The starting design is a nanobody set against a polymer-forming cytoskeletal protein from Alphaproteobacteria.

Target sequence: MSEITYISKEVSVEGVLEADDLKVVVAGSFSGNINANEVILEEGSRFDGEVDARIIVIEGELKGKVKSYQLKVSETARVDGELQTNSIEVASGAEIAGSISRVS

Starting nanobody: QVQLQESGGGLVQAGDSLRLSCAASGRTISDYNMGWFRQAPGKEREFVAASFGFTAYADSVKGRFTISRNNAKNTVYLQMNSLKPEDTAVYYCVAADPRRLISISDENDYYYWGQGTQVTVSS

Predicted starting complex, target first:
């Protein structure tokens, strides 16, 4: 189990990040799976894969799947994939392609 | 309590490959986030690669370098392909306690450092 909570710009990670109780901030690139309590994909970040967390905030690019209880898609976000969440907030300016479904 | 010794550095030409090794003693590498940093002449240390359940690379080496482990030999490797003159540096093997590593690319989160091995890539 890792305590890694920050992936900086100019860093690319591949694999599975298990951070069950933690808040993970991605400023760089990630390909694979993240499981955490909170995940923030910062503006400029690129994520390809599956992210599973209680709270997810997307400010960057995401391709793949999201599973959350609460999802915020910020004005800078570019999302292509499947979004499964209990509640969603989408800011004006966000781009979403794909599907959104409620899981309750 | 972890001692790290790098080997495998040397002088090569651009386009060549080189494999660095890092032998660890004192404790098993399976308990640590293992990685590599490098420092080119006149520059600050920079993150190269790390491994613990996942792999991470600096964008400047992604696709050319591969980090790997052999737990039975307590050794970490850095396979460096398609080397460029810009890869010229002293390469350091590093280790961090997974409970203290917050940012994978922050040199201050790695408490154990080898002495370094010189890699020189001529054009």
């Amino acid at each position: 189990m890792s305590e890694i909570t920050y992936i900086s710009k100019e860093v690319s990670v591949e694999g599975v990040l298990e951070a069950d109780d933690l808040k993970v901030v991605v400023a760089g690139s990630f390909s694979g799976n993240i499981n955490a309590n909170e995940v923030i994909l910062e503006e400029g970040s690129r994520f390809d894969g599956e992210v599973d967390a209680r709270i997810i905030v997307i400010e960057g690019e995401l391709k793949g799947k999201v599973k959350s209880y609460q999802l915020k898609v910020s004005e800078t976000a570019r999302v292509d994939g499947e979004l499964q969440t209990n509640s969603i907030e989408v800011a004006s300016g966000a781009e979403i392609a794909g599907s959104i479904s409620r899981v309750s | 309590q972890v001692q790290l010794q790098e080997s495998g550095g040397g002088l090569v030409q651009a386009g060549d490959s080189l494999r660095l090794s890092c032998a660890a003693s004192g404790r098993t590498i399976s308990d640590y986030n293992m990685g590599w940093f490098r420092q080119a002449p006149g520059k600050e240390r920079e993150f190269v690669a790390a491994s613990f359940g996942f792999t991470a690379y600096a964008d400047s080496v992604k696709g050319r370098f591969t980090i790997s482990r052999n737990n039975a030999k307590n050794t970490v490797y850095l396979q460096m392909n398609s080397l460029k003159p810009e890869d010229t540096a002293v390469y350091y093997c590093v280790a961090a306690d997974p409970r203290r590593l917050i940012s994978i690319s922050d040199e201050n989160d790695y408490y154990y450092w080898g002495q370094g091995t010189q890699v020189t890539v001529s054009s």

All structures and binding outcomes here are computational estimates, with nothing measured. Numbering runs sequentially along each chain rather than by an antibody scheme.

In CDR2, T55, Y57 and D59 form backbone hydrogen bonds with target E14, S12 and E10, like a neighboring strand, while F54 rests against target I4, V13 and L17. In CDR3, I102 pairs with the backbone of target T5 and Y6, L101 and I104 meet target I4, and S105 hydrogen-bonds to target S8. Each variant is compared with the template, the best design so far.

Q: What does Y57D do?

A: It is expected to hurt. The backbone bond to target S12 survives, but binder A56 loses contact with target V13. Aspartate generally suits strands poorly, and its charge may be unwelcome near the target's glutamates.

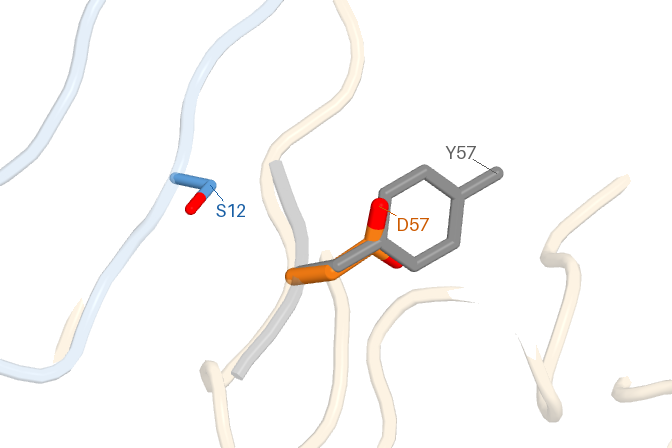
Y57D beside target S12, with the old side chain gray, the new one orange and the target blue. Dashes in these pictures mark polar contacts in a single prediction; the text counts only contacts that most of the models share.

Q: How does F52I/T55K fare?

A: It is far inferior by the score. Binder position 52 gives up a faint touch on target M1, and A56 again leaves target V13. K55 keeps the backbone bond to target E14, so these modest changes hardly explain the size of the drop.

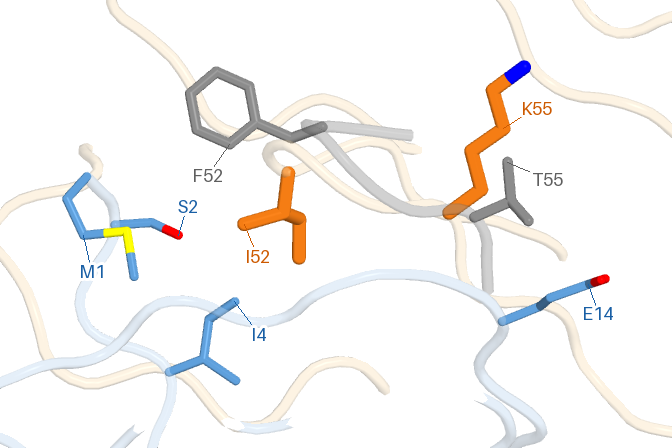
F52I and T55K with target M1, S2, I4 and E14.

Q: What about G53Q/Y57F/S103W?

A: This variant is expected to reduce affinity sharply. Q53 only grazes target V16, L17 and E18, F57 and W103 keep their predecessors' contacts, and A56 comes off target V13. Losing glycine's flexibility may strain CDR2, though no substitution is isolated.

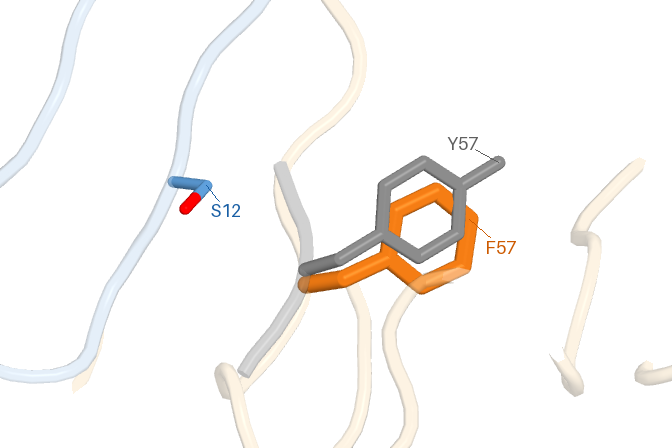
Y57F beside target S12.

Q: What follows from P98K/S105T?

A: The pair is computed to be strongly unfavorable. In the template, P98 brushes target E3 and S105 bonds to target S8. The variant cannot be placed reliably, leaving no new contacts to interpret.

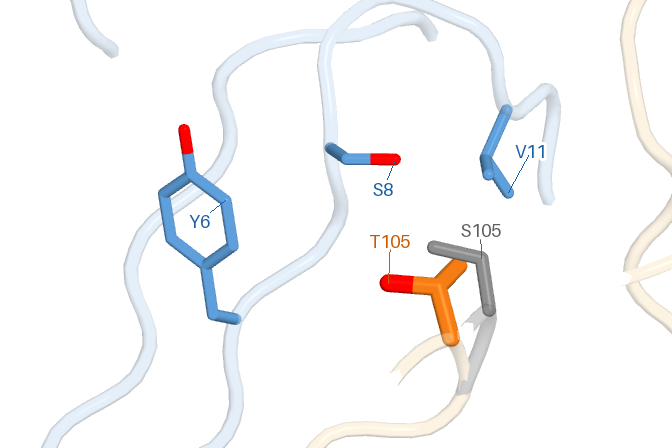
S105T with target Y6, S8 and V11.

Q: How does R99H/L101A compare?

A: It is about level by the score, and the template stays. H99 skims target E3 as arginine did, while binder position 101 trades target I4 for E3. Leucine there appears dispensable.

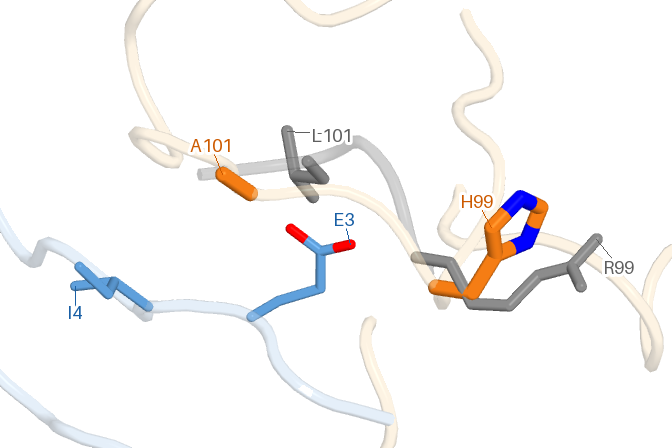
R99H and L101A near target E3 and I4, with the old binder overlaid on the new pose.

Q: What happens with F52I/Y57Q/I102Y?

A: The combination is expected to hurt. I52 now reaches target I4, Y102 adds packing against target E3, and the backbone bonds at binder positions 57 and 102 persist. The contacts do not explain the loss.

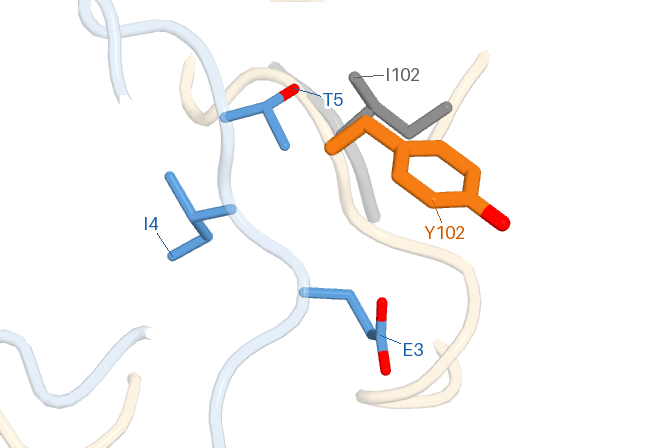
I102Y with target E3, I4 and T5.

Q: And N33Y/I104M?

A: Predicted affinity is essentially unchanged, so neither is kept. Y33 brings a previously unengaged CDR1 position onto target I4, and M104 reaches target V13 as well as I4. Extra hydrophobic contact is evidently no guarantee of improvement.

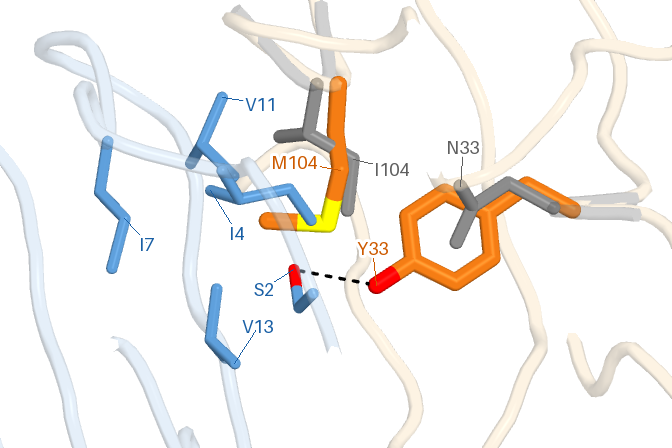
N33Y and I104M with target S2, I4, I7, V11 and V13.

Q: Where does T55N/Y57F/R99Y land?

A: It is inferior by the score. Both CDR2 positions retain their backbone bonds, while Y99 loses a marginal contact with target E3. Asparagine may support the strand less well than threonine, but any of the substitutions could be responsible.

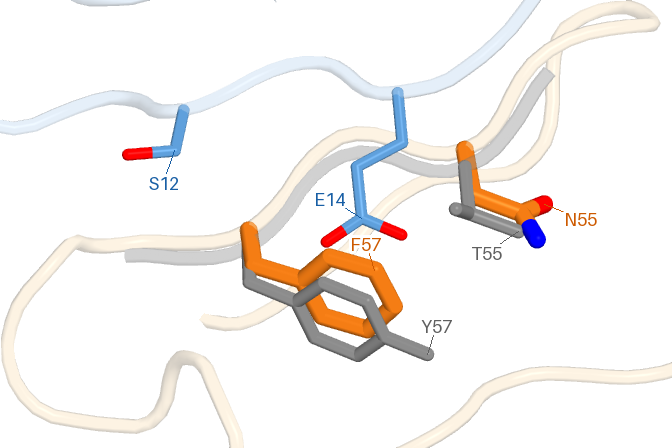
T55N and Y57F beside target S12 and E14.

Q: What does L101P/I104L do?

A: It is expected to enhance affinity and becomes the template. Both old side chains lean on target I4. Now P101 spans target E3, I4 and L22, and L104 pairs with the backbone of target Y6. Proline's rigid ring may help settle CDR3 along that strand, although the credit belongs to the pair.

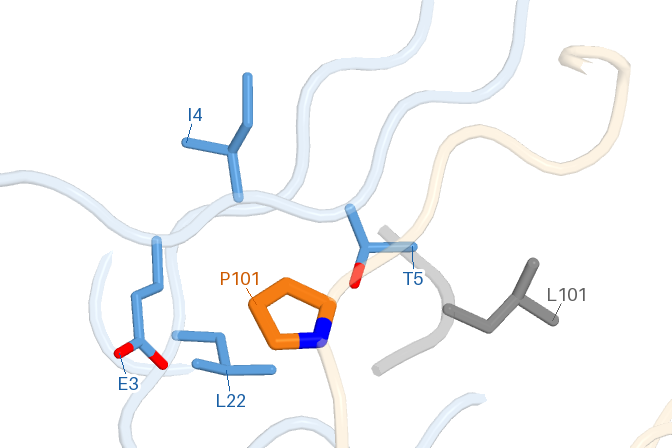
L101P with target E3, I4, T5 and L22, the old binder overlaid on the new pose.

Q: How does F54V fare?

A: It is computed to be favorable and is carried forward. Valine keeps phenylalanine's contacts with target V13, G15 and L17 and adds V16, though binder P101 leaves target E3. A compact, strand-favoring side chain probably fits this hydrophobic patch more closely.

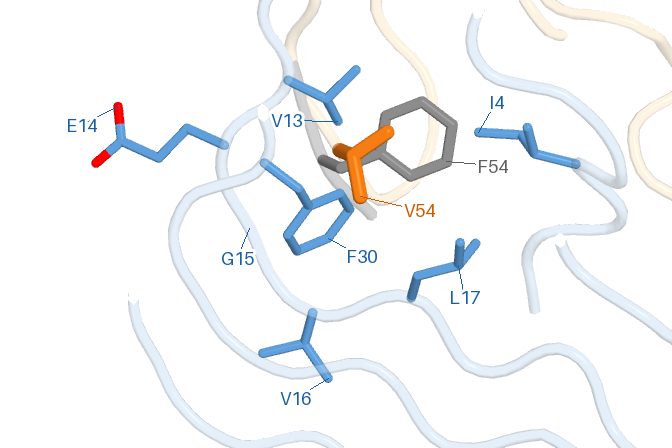
F54V among target I4, V13 through L17, and F30.

Q: What comes of D59N/I102P/L104T?

A: The variant is superior by the score and becomes the template. N59 keeps aspartate's contacts and adds hydrogen bonds to the backbone of target E10 and S12. Its amide can donate hydrogen bonds and removes a negative charge beside that glutamate.

T104 retains the pairing with target Y6, shifts its packing from target I4 to I7 and V11, and bonds to target S8. P102 gives up backbone bonds to target E3 and T5, but R100 and P101 gain bonds to target S2 and T5, and F52 meets target L17. The new network plausibly outweighs the losses.

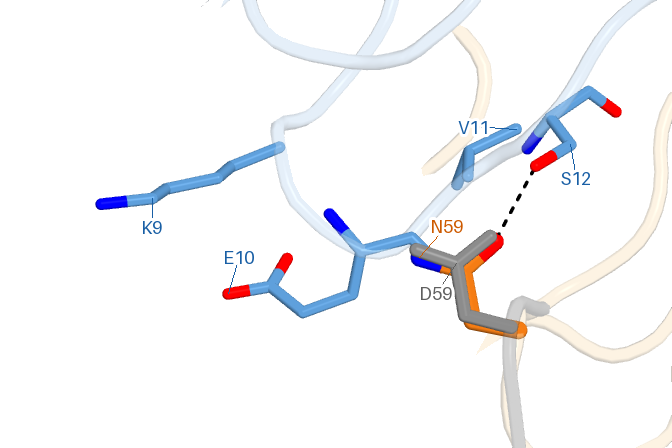
D59N with target K9, E10, V11 and S12.

Q: What about A56S/N59D?

A: This is expected to hurt badly. No dependable pose emerges. Serine puts a polar group where alanine meets target V13, and aspartate removes the amide donor near target E10 and S12. Either could matter, though earlier templates do dock with D59.

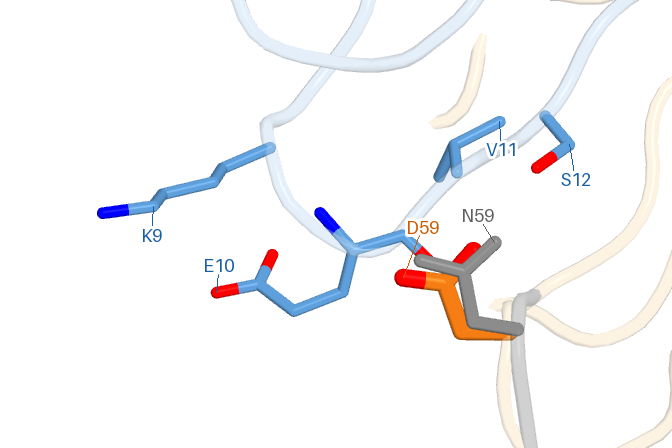
N59D with target K9 through S12, the variant overlaid on the earlier pose.

Q: How does F52L/S105G compare?

A: It is computed to be unfavorable. L52 loses phenylalanine's contact with target L17. G105 still bonds to target S8 through its backbone, but S103 loses a bond to target I4. Shorter reach and a looser loop are both possible causes.

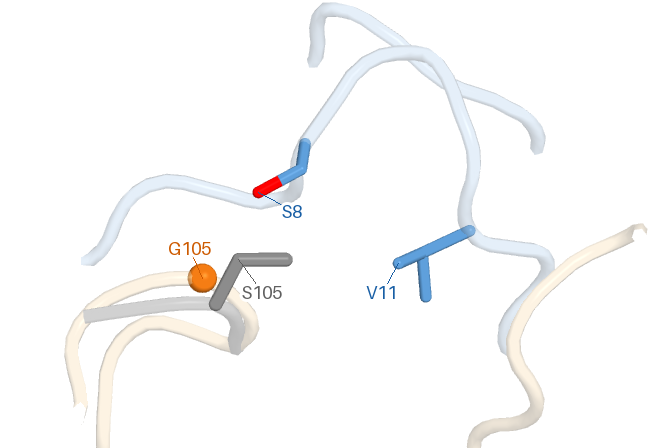
S105G beside target S8 and V11.

Q: What happens with R100K/T104I?

A: Affinity is expected to fall. K100 loses arginine's bonds to the backbone of target S2 and I4. I104 holds only target I7, dropping Y6, S8 and V11, and binder F52, N59 and P101 also lose contacts, although P101 gains target L22. The guanidinium, the hydroxyl or both probably help anchor CDR3.

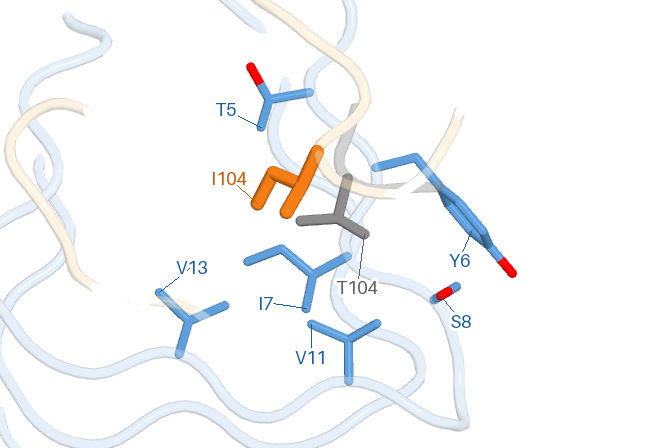
T104I with target T5 through S8, V11 and V13.

Q: What does S105T do alone?

A: It is computed to be neutral and is not kept. Threonine preserves the hydrogen bond to target S8 and adds packing there. This points toward P98K as the trouble in P98K/S105T, though the template has since changed.

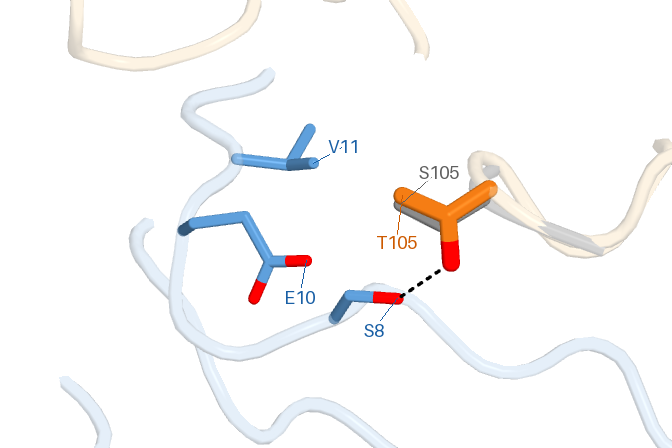
S105T with target S8, E10 and V11.

Q: How does T55F/A58L fare?

A: It is expected to help, and both substitutions are kept. F55 maintains the backbone bond to target E14, while L58 rests against target E10, which alanine scarcely reaches. Leucine's length may fill a gap, but its share of the gain is unknown.

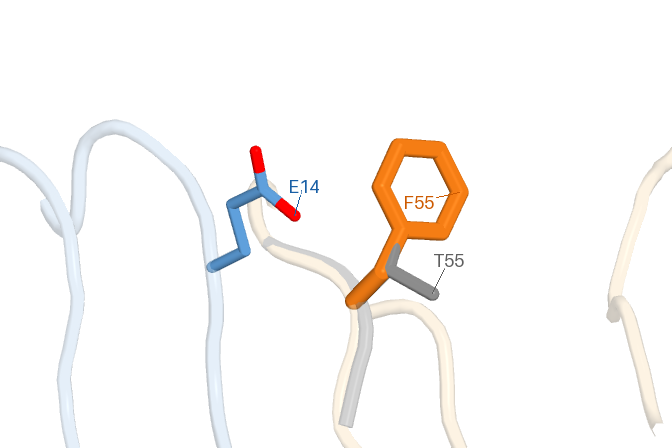
T55F beside target E14.

The best design overall carries F54V/T55F/A58L/D59N/L101P/I102P/I104T. It is far superior to the start by the score, and its interface is predicted with confidence.

Final nanobody: QVQLQESGGGLVQAGDSLRLSCAASGRTISDYNMGWFRQAPGKEREFVAASFGVFAYLNSVKGRFTISRNNAKNTVYLQMNSLKPEDTAVYYCVAADPRRPPSTSDENDYYYWGQGTQVTVSS

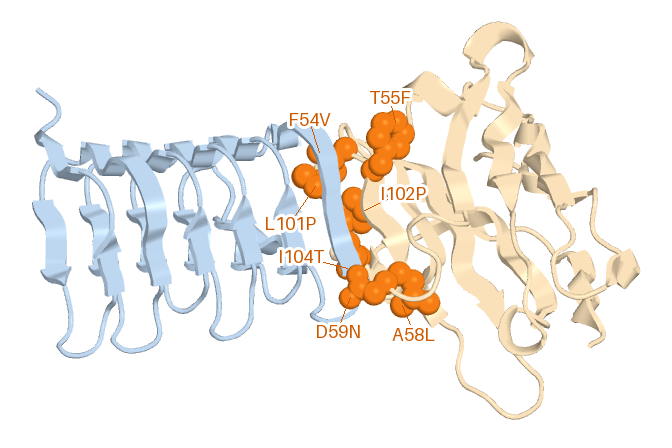
The final complex, with the target pale blue, the binder pale orange and side chains that differ from the start as orange spheres.

The predictions favor a binder that pairs with this target's backbone along two stretches: binder positions 55, 57 and 59 against target E14, S12 and E10, and CDR3 against target T5 through S8. In CDR2, the clearest preference is for compact, hydrophobic valine at 54. Combined substitutions also support phenylalanine at 52 and 55, alanine at 56, leucine at 58 and a neutral amide at 59. In CDR3, they support arginine at 100, prolines at 101 and 102, and threonine at 104, with either serine or threonine at 105.

The predictions argue against aspartate at binder position 57, and every variant that replaces this tyrosine scores lower. Less certainly, they discourage replacing binder G53 or P98, or exchanging the hydrogen-bonding side chains at 59 and 104 for acidic and purely hydrophobic ones, respectively.